Designing a nanobody against 2-haloalkanoic acid dehalogenase

The target is 2-haloalkanoic acid dehalogenase from Paenibacillus: MLIDQAKEVVTVLRKKYKTGLITNGKTNIQYGKIDQIGMRNDFDIIIVSEEAGVKKPDPSIFEMACTALDVRSEECIYIGDHPMNDIEGAFRAGMETIWMQANQPWQDGLTAKPLHTIDQLSKLKELL

The starting nanobody, numbered sequentially like the target, is: EVQLVESGGGLVQAGGSLRLSCVASGITISKFLMAWYRQPPGNERDWVATIYGDLTAYADSVKGRFTVSRDNAKNTLYLQMNSLEPEDTATYYCWDNLNRIWGQGTLVTVSS

Predicted structure:
């Protein structure tokens, strides 16, 4: 369902964009999840916070992705569901953002201004 | 084309030291995150240490005993392992995060 939608969306977007995944968690667990859904090769870079030594929302983990992809943060759009870790973190790192509304309510006091707010990943194919 | 070749493993007594090397070809190791992993007998690969630019990070089990470093002129990643314990017995692998390449591994055996 959501996993199938994510893979399809990433496959389409990879035709036009460099793609990356940043995830907080333990290295074995996060790579295991990525392998289980078969998306290991669908991203140009995968950064897991344990292996990286830093985690979202620290701007340095987003900067690592930009360096690996040889792009500037201003050229990037970050899509995530966590208002602080994903959206505020990426925004503070200089990226544009798209907030995927899920189970995490928006938190007061955040400074990020997402370009779009979506409730389905498939909407990315229309917006990007 | 892209290869990582580990060396420096062997048998060492508890409390001893070893330095592992990982020589890279077909890539430049200073470009992105490089890491050491280890696989104890009968277990999964565990993350050990990372180097990216000036950033280094270590698993809790090795902090203060192991040091990751690199020599960019030789395109070589190192793992200095001090105060070795029997629990450090494993095959040690070099990992290139960007290209997703493993080395072949080098066996470290720590005996009493």
């Amino acid at each position: 369902m959501l996993i199938d939608q994510a893979k399809e969306v990433v496959t389409v977007l990879r035709k036009k964009y460099k793609t990356g995944l940043i995830t907080n968690g333990k290295t074995n667990i996060q790579y295991g999840k990525i392998d289980q859904i078969g998306m290991r090769n669908d991203f140009d870079i995968i950064i897991v916070s344990e292996e990286a030594g830093v985690k979202k929302p620290d701007p340095s983990i987003f900067e690592m992705a930009c360096t690996a992809l040889d792009v500037r943060s201003e050229e990037c759009i970050y899509i995530g569901d966590h208002p602080m870790n994903d959206i505020e973190g990426a925004f503070r790192a200089g990226m544009e953002t798209i907030w995927m509304q899920a189970n995490q309510p928006w938190q007061d006091g955040l400074t990020a201004k997402p370009l779009h707010t979506i409730d389905q990943l498939s909407k990315l194919k229309e917006l990007l | 084309e892209v290869q990582l070749v580990e060396s420096g493993g062997g048998l060492v007594q508890a409390g001893g030291s070893l330095r592992l090397s990982c020589v890279a070809s077909g890539i430049t190791i200073s470009k992105f995150l490089m890491a050491w992993y280890r696989q104890p007998p009968g277990n999964e690969r565990d993350w050990v240490a990372t180097i990216y630019g000036d950033l280094t990070a270590y698993a809790d089990s090795v902090k203060g005993r192991f040091t990751v470093s690199r020599d960019n002129a030789k395109n070589t990643l190192y793992l200095q392992m001090n105060s070795l314990e029997p629990e450090d017995t494993a095959t040690y692998y070099c990992w290139d995060n960007l290209n997703r390449i493993w080395g072949q591994g080098t066996l470290v055996t720590v005996s009493s």

All structures and binding effects described here are computed predictions, not measurements.

Is the variant with I to L at position 29, L to M at 33, L to K at 55 and T to G at 56 predicted to retain less affinity than the starting design? No, it is predicted to hold more. In CDR1, L33 rests against target E51 and A52, whereas M33 reaches A52 and M64. Its longer, flexible side chain may suit this nonpolar patch, though the replacements are not tested separately. Positions 29, 55 and 56 end up without lasting contacts. All four carry forward into the template, the best design so far.

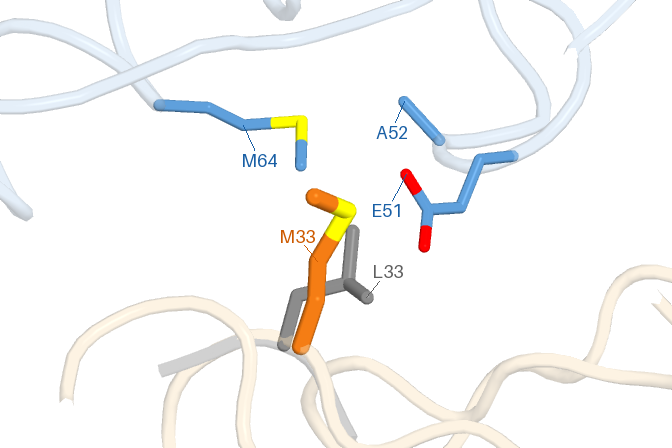
L to M at position 33 near target E51, A52 and M64, with the old side chain gray, the new one orange and target residues blue. In every panel, a dashed line is a polar contact in that particular model; the description keeps to bonds found in a majority of the models.

Do F to M at position 32 and N to Y at 97 help or hurt predicted binding? They hurt. The binder's F32 lies across target I45 and I47 on a strand and M64 and A68 on a helix, and M32 loses that whole patch. In CDR3, Y97 trades a hydrogen bond with target Y31 for one with E51 and touches I45. These and other new contacts apparently cannot make up for the losses.

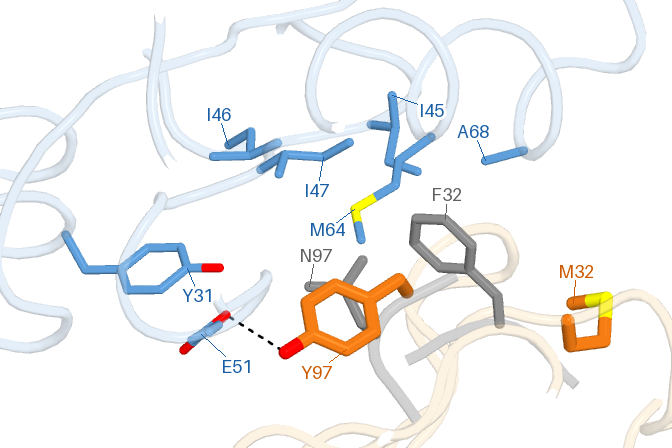
N to Y at position 97 and F to M at 32, with target Y31, I45, I47, E51 and M64.

Do L to K at position 98 and R to K at 100 damage predicted binding? They do; it suffers. The nonpolar L98 leans on target A68, while the charged K98 only grazes A68 and D44. R100 hydrogen-bonds to the target backbone at R40 and F43, and K100 keeps just the F43 bond while touching N41. Despite gains elsewhere, the binder's M33 also loses its contacts and Y37 its bond to target E51, so the cost may be spread widely.

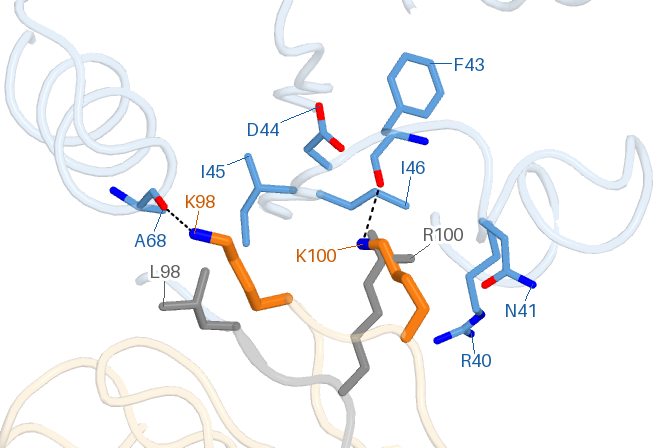
R to K at position 100 and L to K at 98, with target R40, N41, F43, D44 and A68.

Is the variant with M to N at position 33, T to E at 50, N to Y at 97 and R to D at 100 a stronger or weaker predicted binder than the template? Much weaker. No reliable bound structure emerges, so only the old contacts offer clues. The binder's T50, in CDR2, touches target E51 and bonds to its backbone, and an E there could be repelled. The polar N33 also seems ill suited to target A52 and M64.

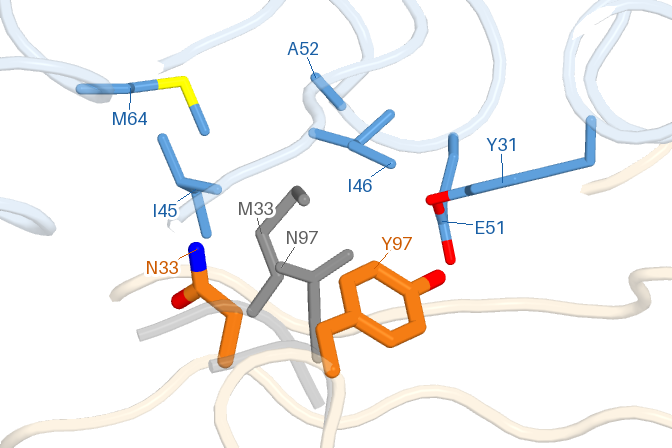
N to Y at position 97 and M to N at 33, laid onto the template's pose near target Y31, A52 and M64.

Is the variant with F to Y at position 32, T to Y at 50, N to D at 97 and L to P at 98 expected to retain less affinity than the template? Yes, far less, and its placement is uncertain. The binder's Y32 adds a hydroxyl at a nonpolar patch, Y50 adds bulk beside target E51, D97 puts a charge by target Y31, and P98 constrains CDR3. Any of these could contribute.

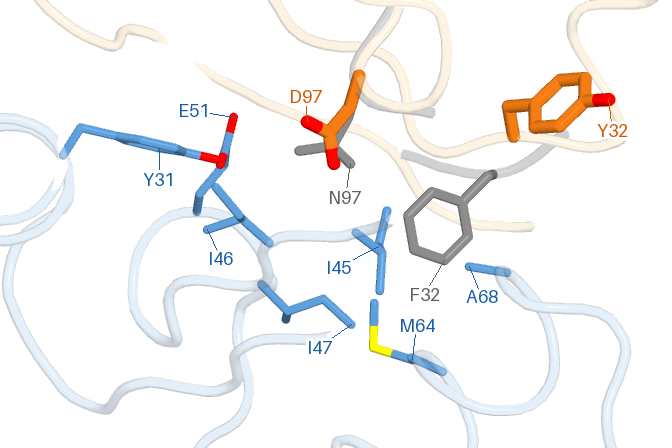
F to Y at position 32 and N to D at 97, laid onto the template's pose near target Y31, I45, I47 and M64.

Do F to W at position 32, Y to L at 52 and W to S at 95 help or hurt modelled binding? They hurt badly, leaving no dependable model of the complex. The binder's F32 and Y52 both touch target M64, so enlarging one ring and removing the other may spoil a shared fit. W95 only brushes target E51, but its bulk might support the binder's own structure.

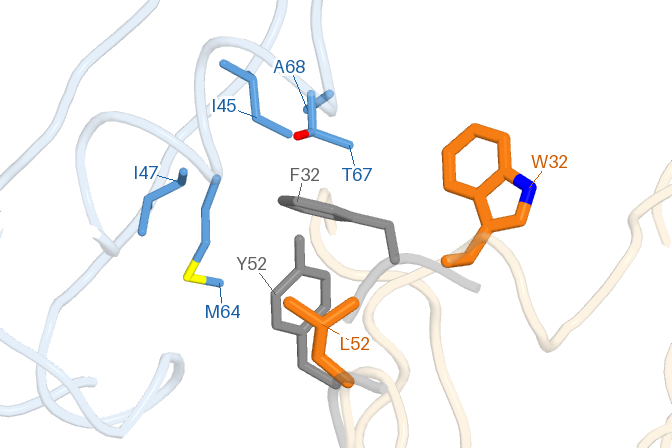
F to W at position 32 and Y to L at 52, laid onto the template's pose near target I45, I47, M64 and A68.

Do F to L at position 32, Y to F at 52, N to P at 97 and R to E at 100 damage predicted binding? They do, severely, and the binder cannot be placed with confidence. P97 cannot form the side-chain hydrogen bond that N97 makes with target Y31. E100 would face the target backbone at R40 and F43 without R100's donor groups. The smaller side chains near target M64 may add to the loss.

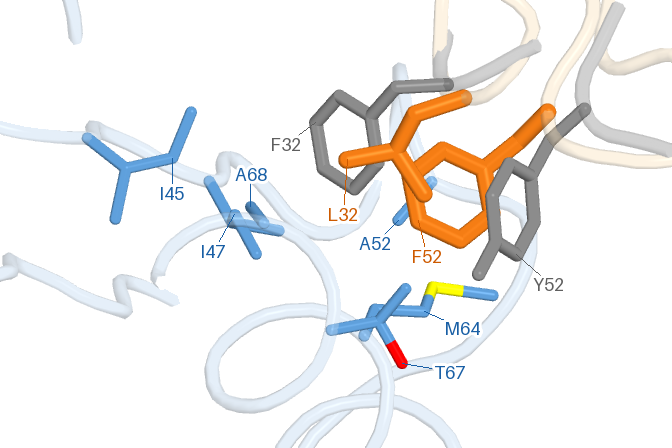
F to L at position 32 and Y to F at 52, with target I45, I47, M64 and A68.

Is the variant with T to K at position 28, N to R at 99 and R to Q at 100 a stronger or weaker predicted binder than the template? Stronger. Q100 gives up the backbone bonds to target R40 and F43 and only skims R40, so those bonds appear dispensable. Positions 28 and 99 stay clear of the target, while the binder's M33 gains target I47. The contacts do not readily explain the improvement. All three replacements join the template.

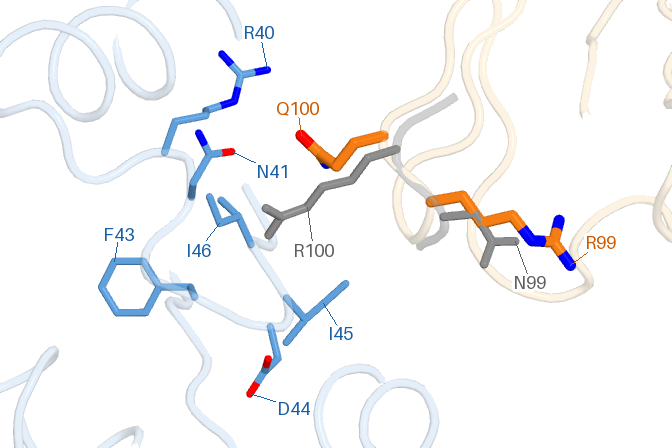
R to Q at position 100 and N to R at 99, with target R40, N41, F43 and D44.

Is the variant with M to W at position 33, T to R at 50, N to M at 97 and Q to Y at 100 predicted to retain less affinity than the template? Yes, far less, with no trustworthy binding geometry. The template's N97 hydrogen-bonds to target Y31, E51 and the backbone of I46, a network that the nonpolar M97 side chain cannot reproduce. W33 may also be too bulky for the space among target I47, A52 and M64.

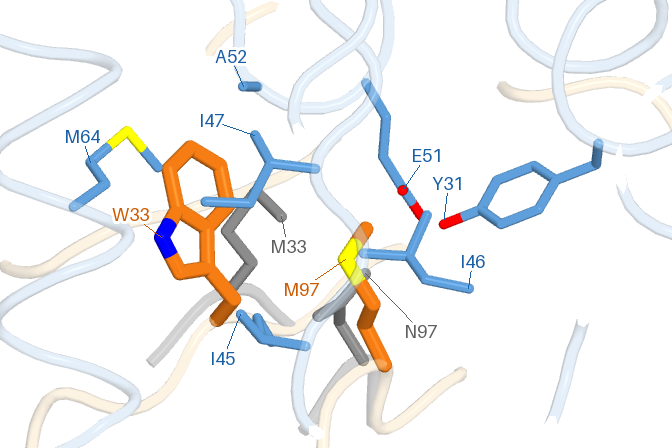
M to W at position 33 and N to M at 97, laid onto the template's pose near target Y31, I47, E51 and M64.

Do T to R at position 50, Y to T at 52, W to K at 95 and L to M at 98 help or hurt predicted binding? They hurt greatly, and the complex is left unresolved. The template's T50 and W95 both hydrogen-bond to target E51. Positive charges might seem good partners for that acid, but long side chains need room, and any attraction appears insufficient here. Y52's ring, which touches target M64, is also gone.

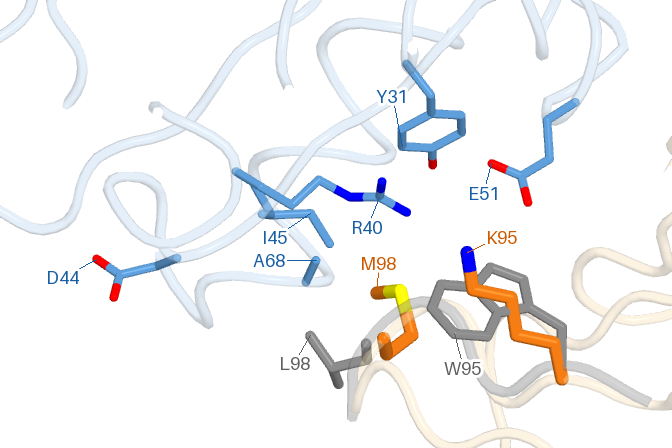
L to M at position 98 and W to K at 95, laid onto the template's pose near target D44, I45, E51 and A68.

Do Y to S at position 52, A to G at 57 and L to Q at 98 damage expected binding? They do, heavily, and no convincing complex forms. The binder's A57 is only lightly in touch with target G53, as L98 is with D44, I45 and A68. The clearest loss is therefore the Y52 ring against target M64, which a small S is unlikely to replace.

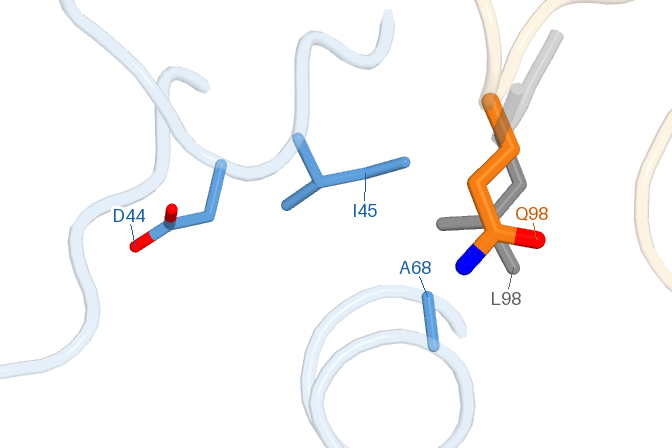
L to Q at position 98, with target D44, I45 and A68.

Is the variant with A to Y at position 35 and T to V at 50 a stronger or weaker predicted binder than the template? Stronger. In CDR1, A35 hardly reaches target E51, whereas the Y35 ring lies against it. V50 loses T50's backbone bond to E51 and only grazes that residue. The binder also shifts: F32 leaves target I47, M64 and A68 for D44 and L69 while keeping I45, which M33 now touches too. The gain may reflect this new seating as much as either side chain. Both replacements enter the template.

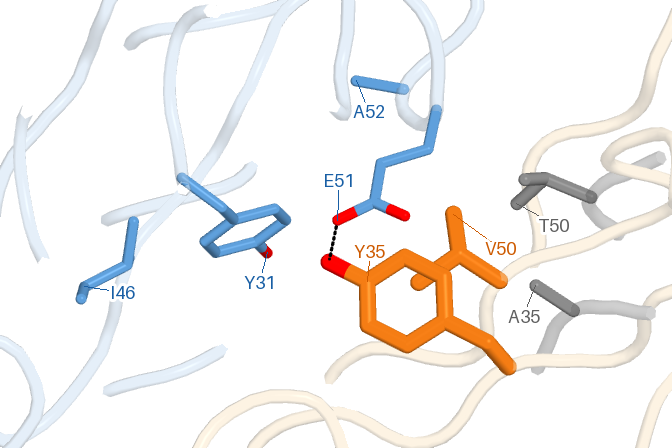
A to Y at position 35 and T to V at 50, with target Y31, I46, E51 and A52.

Is the variant with Y to K at position 35 and Y to I at 52 expected to retain less affinity than the template? Yes, far less, and where it sits is unclear. The template's Y35 covers target E51, and Y52 spans M64, T67 and A68 on the target helix. Neither replacement offers a broad, flat face, and a possible salt bridge from K35 to target E51 does not rescue the pair.

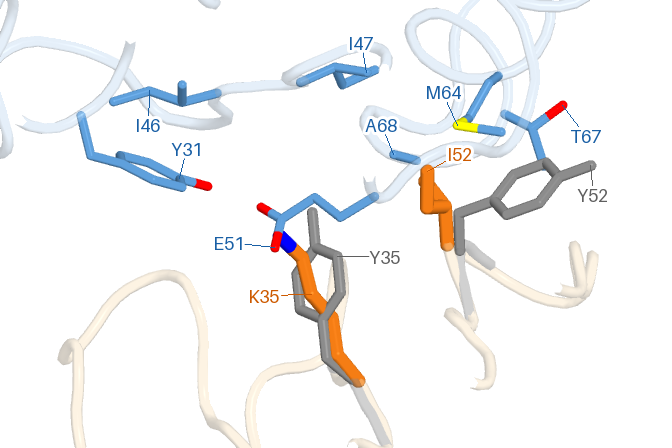
Y to I at position 52 and Y to K at 35, laid onto the template's pose near target E51, M64, T67 and A68.

Do M to L at position 33, Y to A at 35, Y to F at 52 and Q to R at 100 help or hurt modelled binding? They hurt sharply, with no credible bound arrangement. Three restore starting residues, but the surroundings have changed. The template's M33 now reaches target I45, I47, M64 and A68, which a branched L may not manage. A35 removes the ring beside target E51, and R100 brings a like charge near target R40.

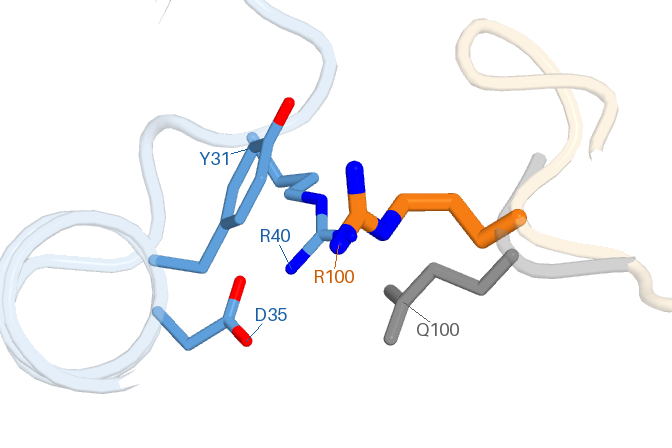
Q to R at position 100, laid onto the template's pose near target Y31, D35 and R40.

Do F to Y at position 32, Y to A at 35, Y to T at 52 and K to Q at 55 damage predicted binding? They do, greatly, and the binder's position is undetermined. The template's Y52 and K55 both lean on target T67, so that helix contact is altered twice over. Losing the Y35 ring at target E51 as well probably leaves too little to hold the binder.

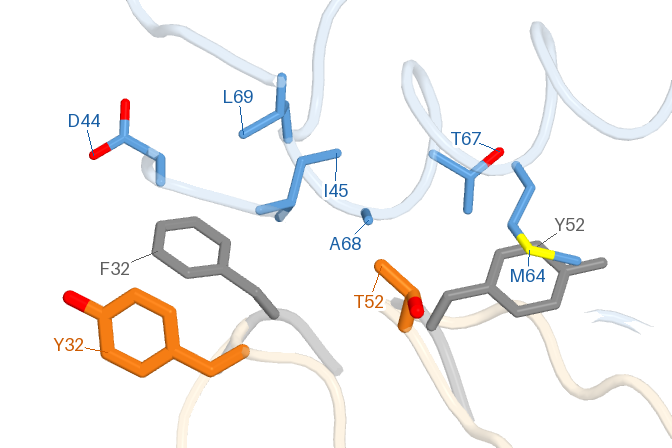
F to Y at position 32 and Y to T at 52, laid onto the template's pose near target I45, M64, T67 and L69.

Is the variant with Y to N at position 35 and L to W at 98 a stronger or weaker predicted binder than the template? Much weaker, and no placement is reliable. N35 offers target E51 far less surface than Y35 does. The template's L98 now nestles against target I46, where a W could be too large. Either replacement might account for the drop.

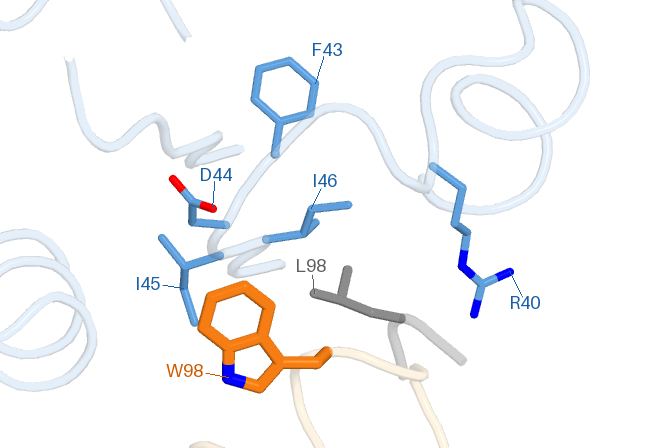
L to W at position 98, with target R40, F43, D44, I45 and I46.

Is the variant with F to A at position 32, Y to K at 35, G to H at 53 and W to V at 95 predicted to retain less affinity than the template? Yes, far less, with no dependable structure to inspect. It strips away the rings facing target D44, I45 and L69 (F32), E51 (Y35), and, more loosely, R40 and E51 (W95). The binder's G53 lies close to target T67 and A68, where an H may not fit.

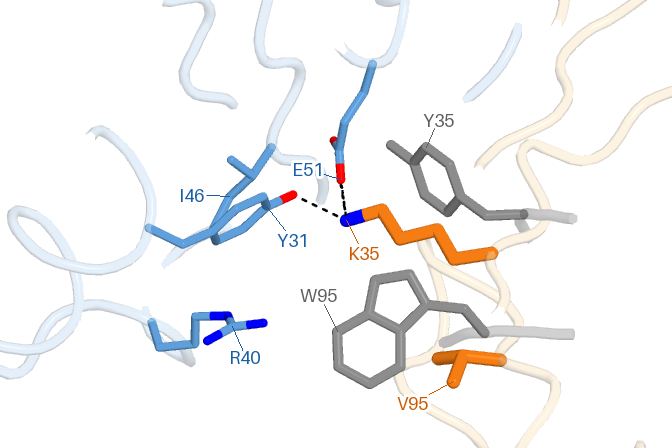
Y to K at position 35 and W to V at 95, with target Y31, R40, I46 and E51.

Do F to V at position 32, Y to F at 35 and Q to T at 100 help or hurt predicted binding? They hurt a great deal. The binder's F35 still lies against target E51, but V32 loses D44, I45 and L69, and T100 has only a faint contact with R40, where Q100 rests firmly. Shorter side chains probably leave gaps, though the missing hydroxyl at position 35 could matter too.

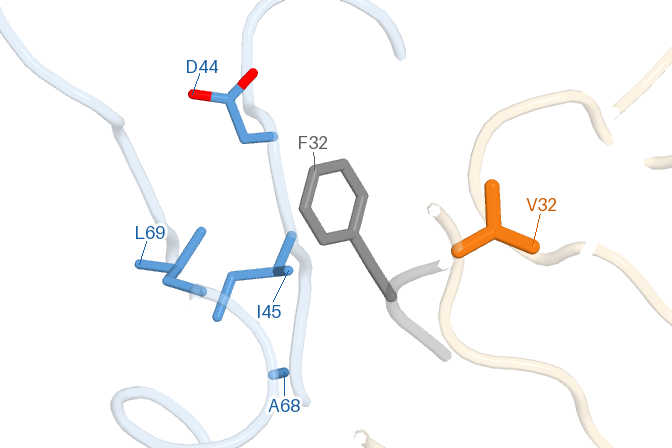
F to V at position 32, with target D44, I45, A68 and L69.

Do F to Y at position 32, N to T at 97, L to I at 98 and Q to M at 100 damage predicted binding? They do, and by a wide margin. Yet the binder's Y32, I98 and M100 touch the same target residues as their predecessors. T97 keeps the bonds to target Y31 and R40 and adds another to R40, but loses N97's bond to the I46 backbone. That may matter, although the contacts alone do not explain so large a fall.

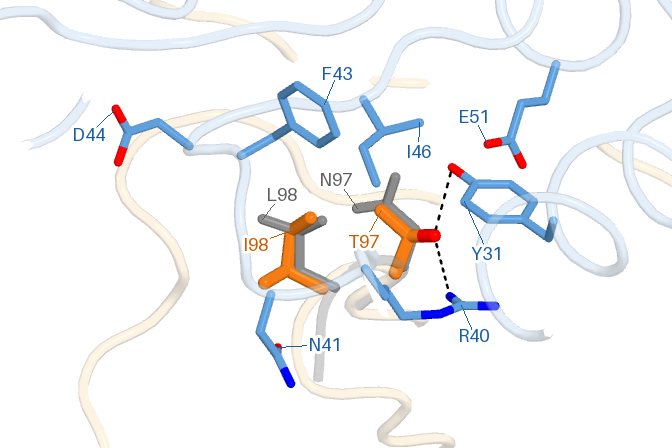
N to T at position 97 and L to I at 98, with target Y31, R40, I46 and E51.

The best design overall has K28, L29, M33, Y35, V50, K55, G56, R99 and Q100 in place of the starting residues. Its interface is modelled with confidence, and its predicted binding is far better than the starting design's: EVQLVESGGGLVQAGGSLRLSCVASGIKLSKFMMYWYRQPPGNERDWVAVIYGDKGAYADSVKGRFTVSRDNAKNTLYLQMNSLEPEDTATYYCWDNLRQIWGQGTLVTVSS

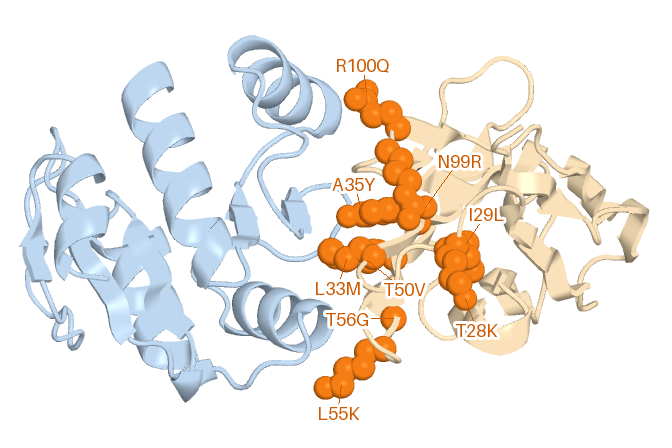
The whole final complex, with the target pale blue, the binder pale orange and side chains that differ from the start as orange spheres.

The predictions favor a binder that covers the target's nonpolar strand and neighboring helix. This calls for an aromatic F32 against target I45 and L69, a flexible M33 among I45, I47, M64 and A68, and Y52 along M64, T67 and A68, with K55 beside T67. Around target E51 they favor rings: Y35 lies against it, framework Y37 and W47 hydrogen-bond to it, and position 50 stays small. In CDR3 they favor a compact, polar N97 bonding to target Y31, R40 and the I46 backbone, with L98 against I46 and Q100 against R40.

The predictions argue against large or charged side chains at binder position 50, and against trading Y35 for K to pair with target E51. Every variant that replaces the binder's F32, Y52, W95, N97 or L98 loses predicted affinity, even when the replacement is conservative. Because replacements always come in groups, these are leanings of whole variants, and no single residue is shown to be essential.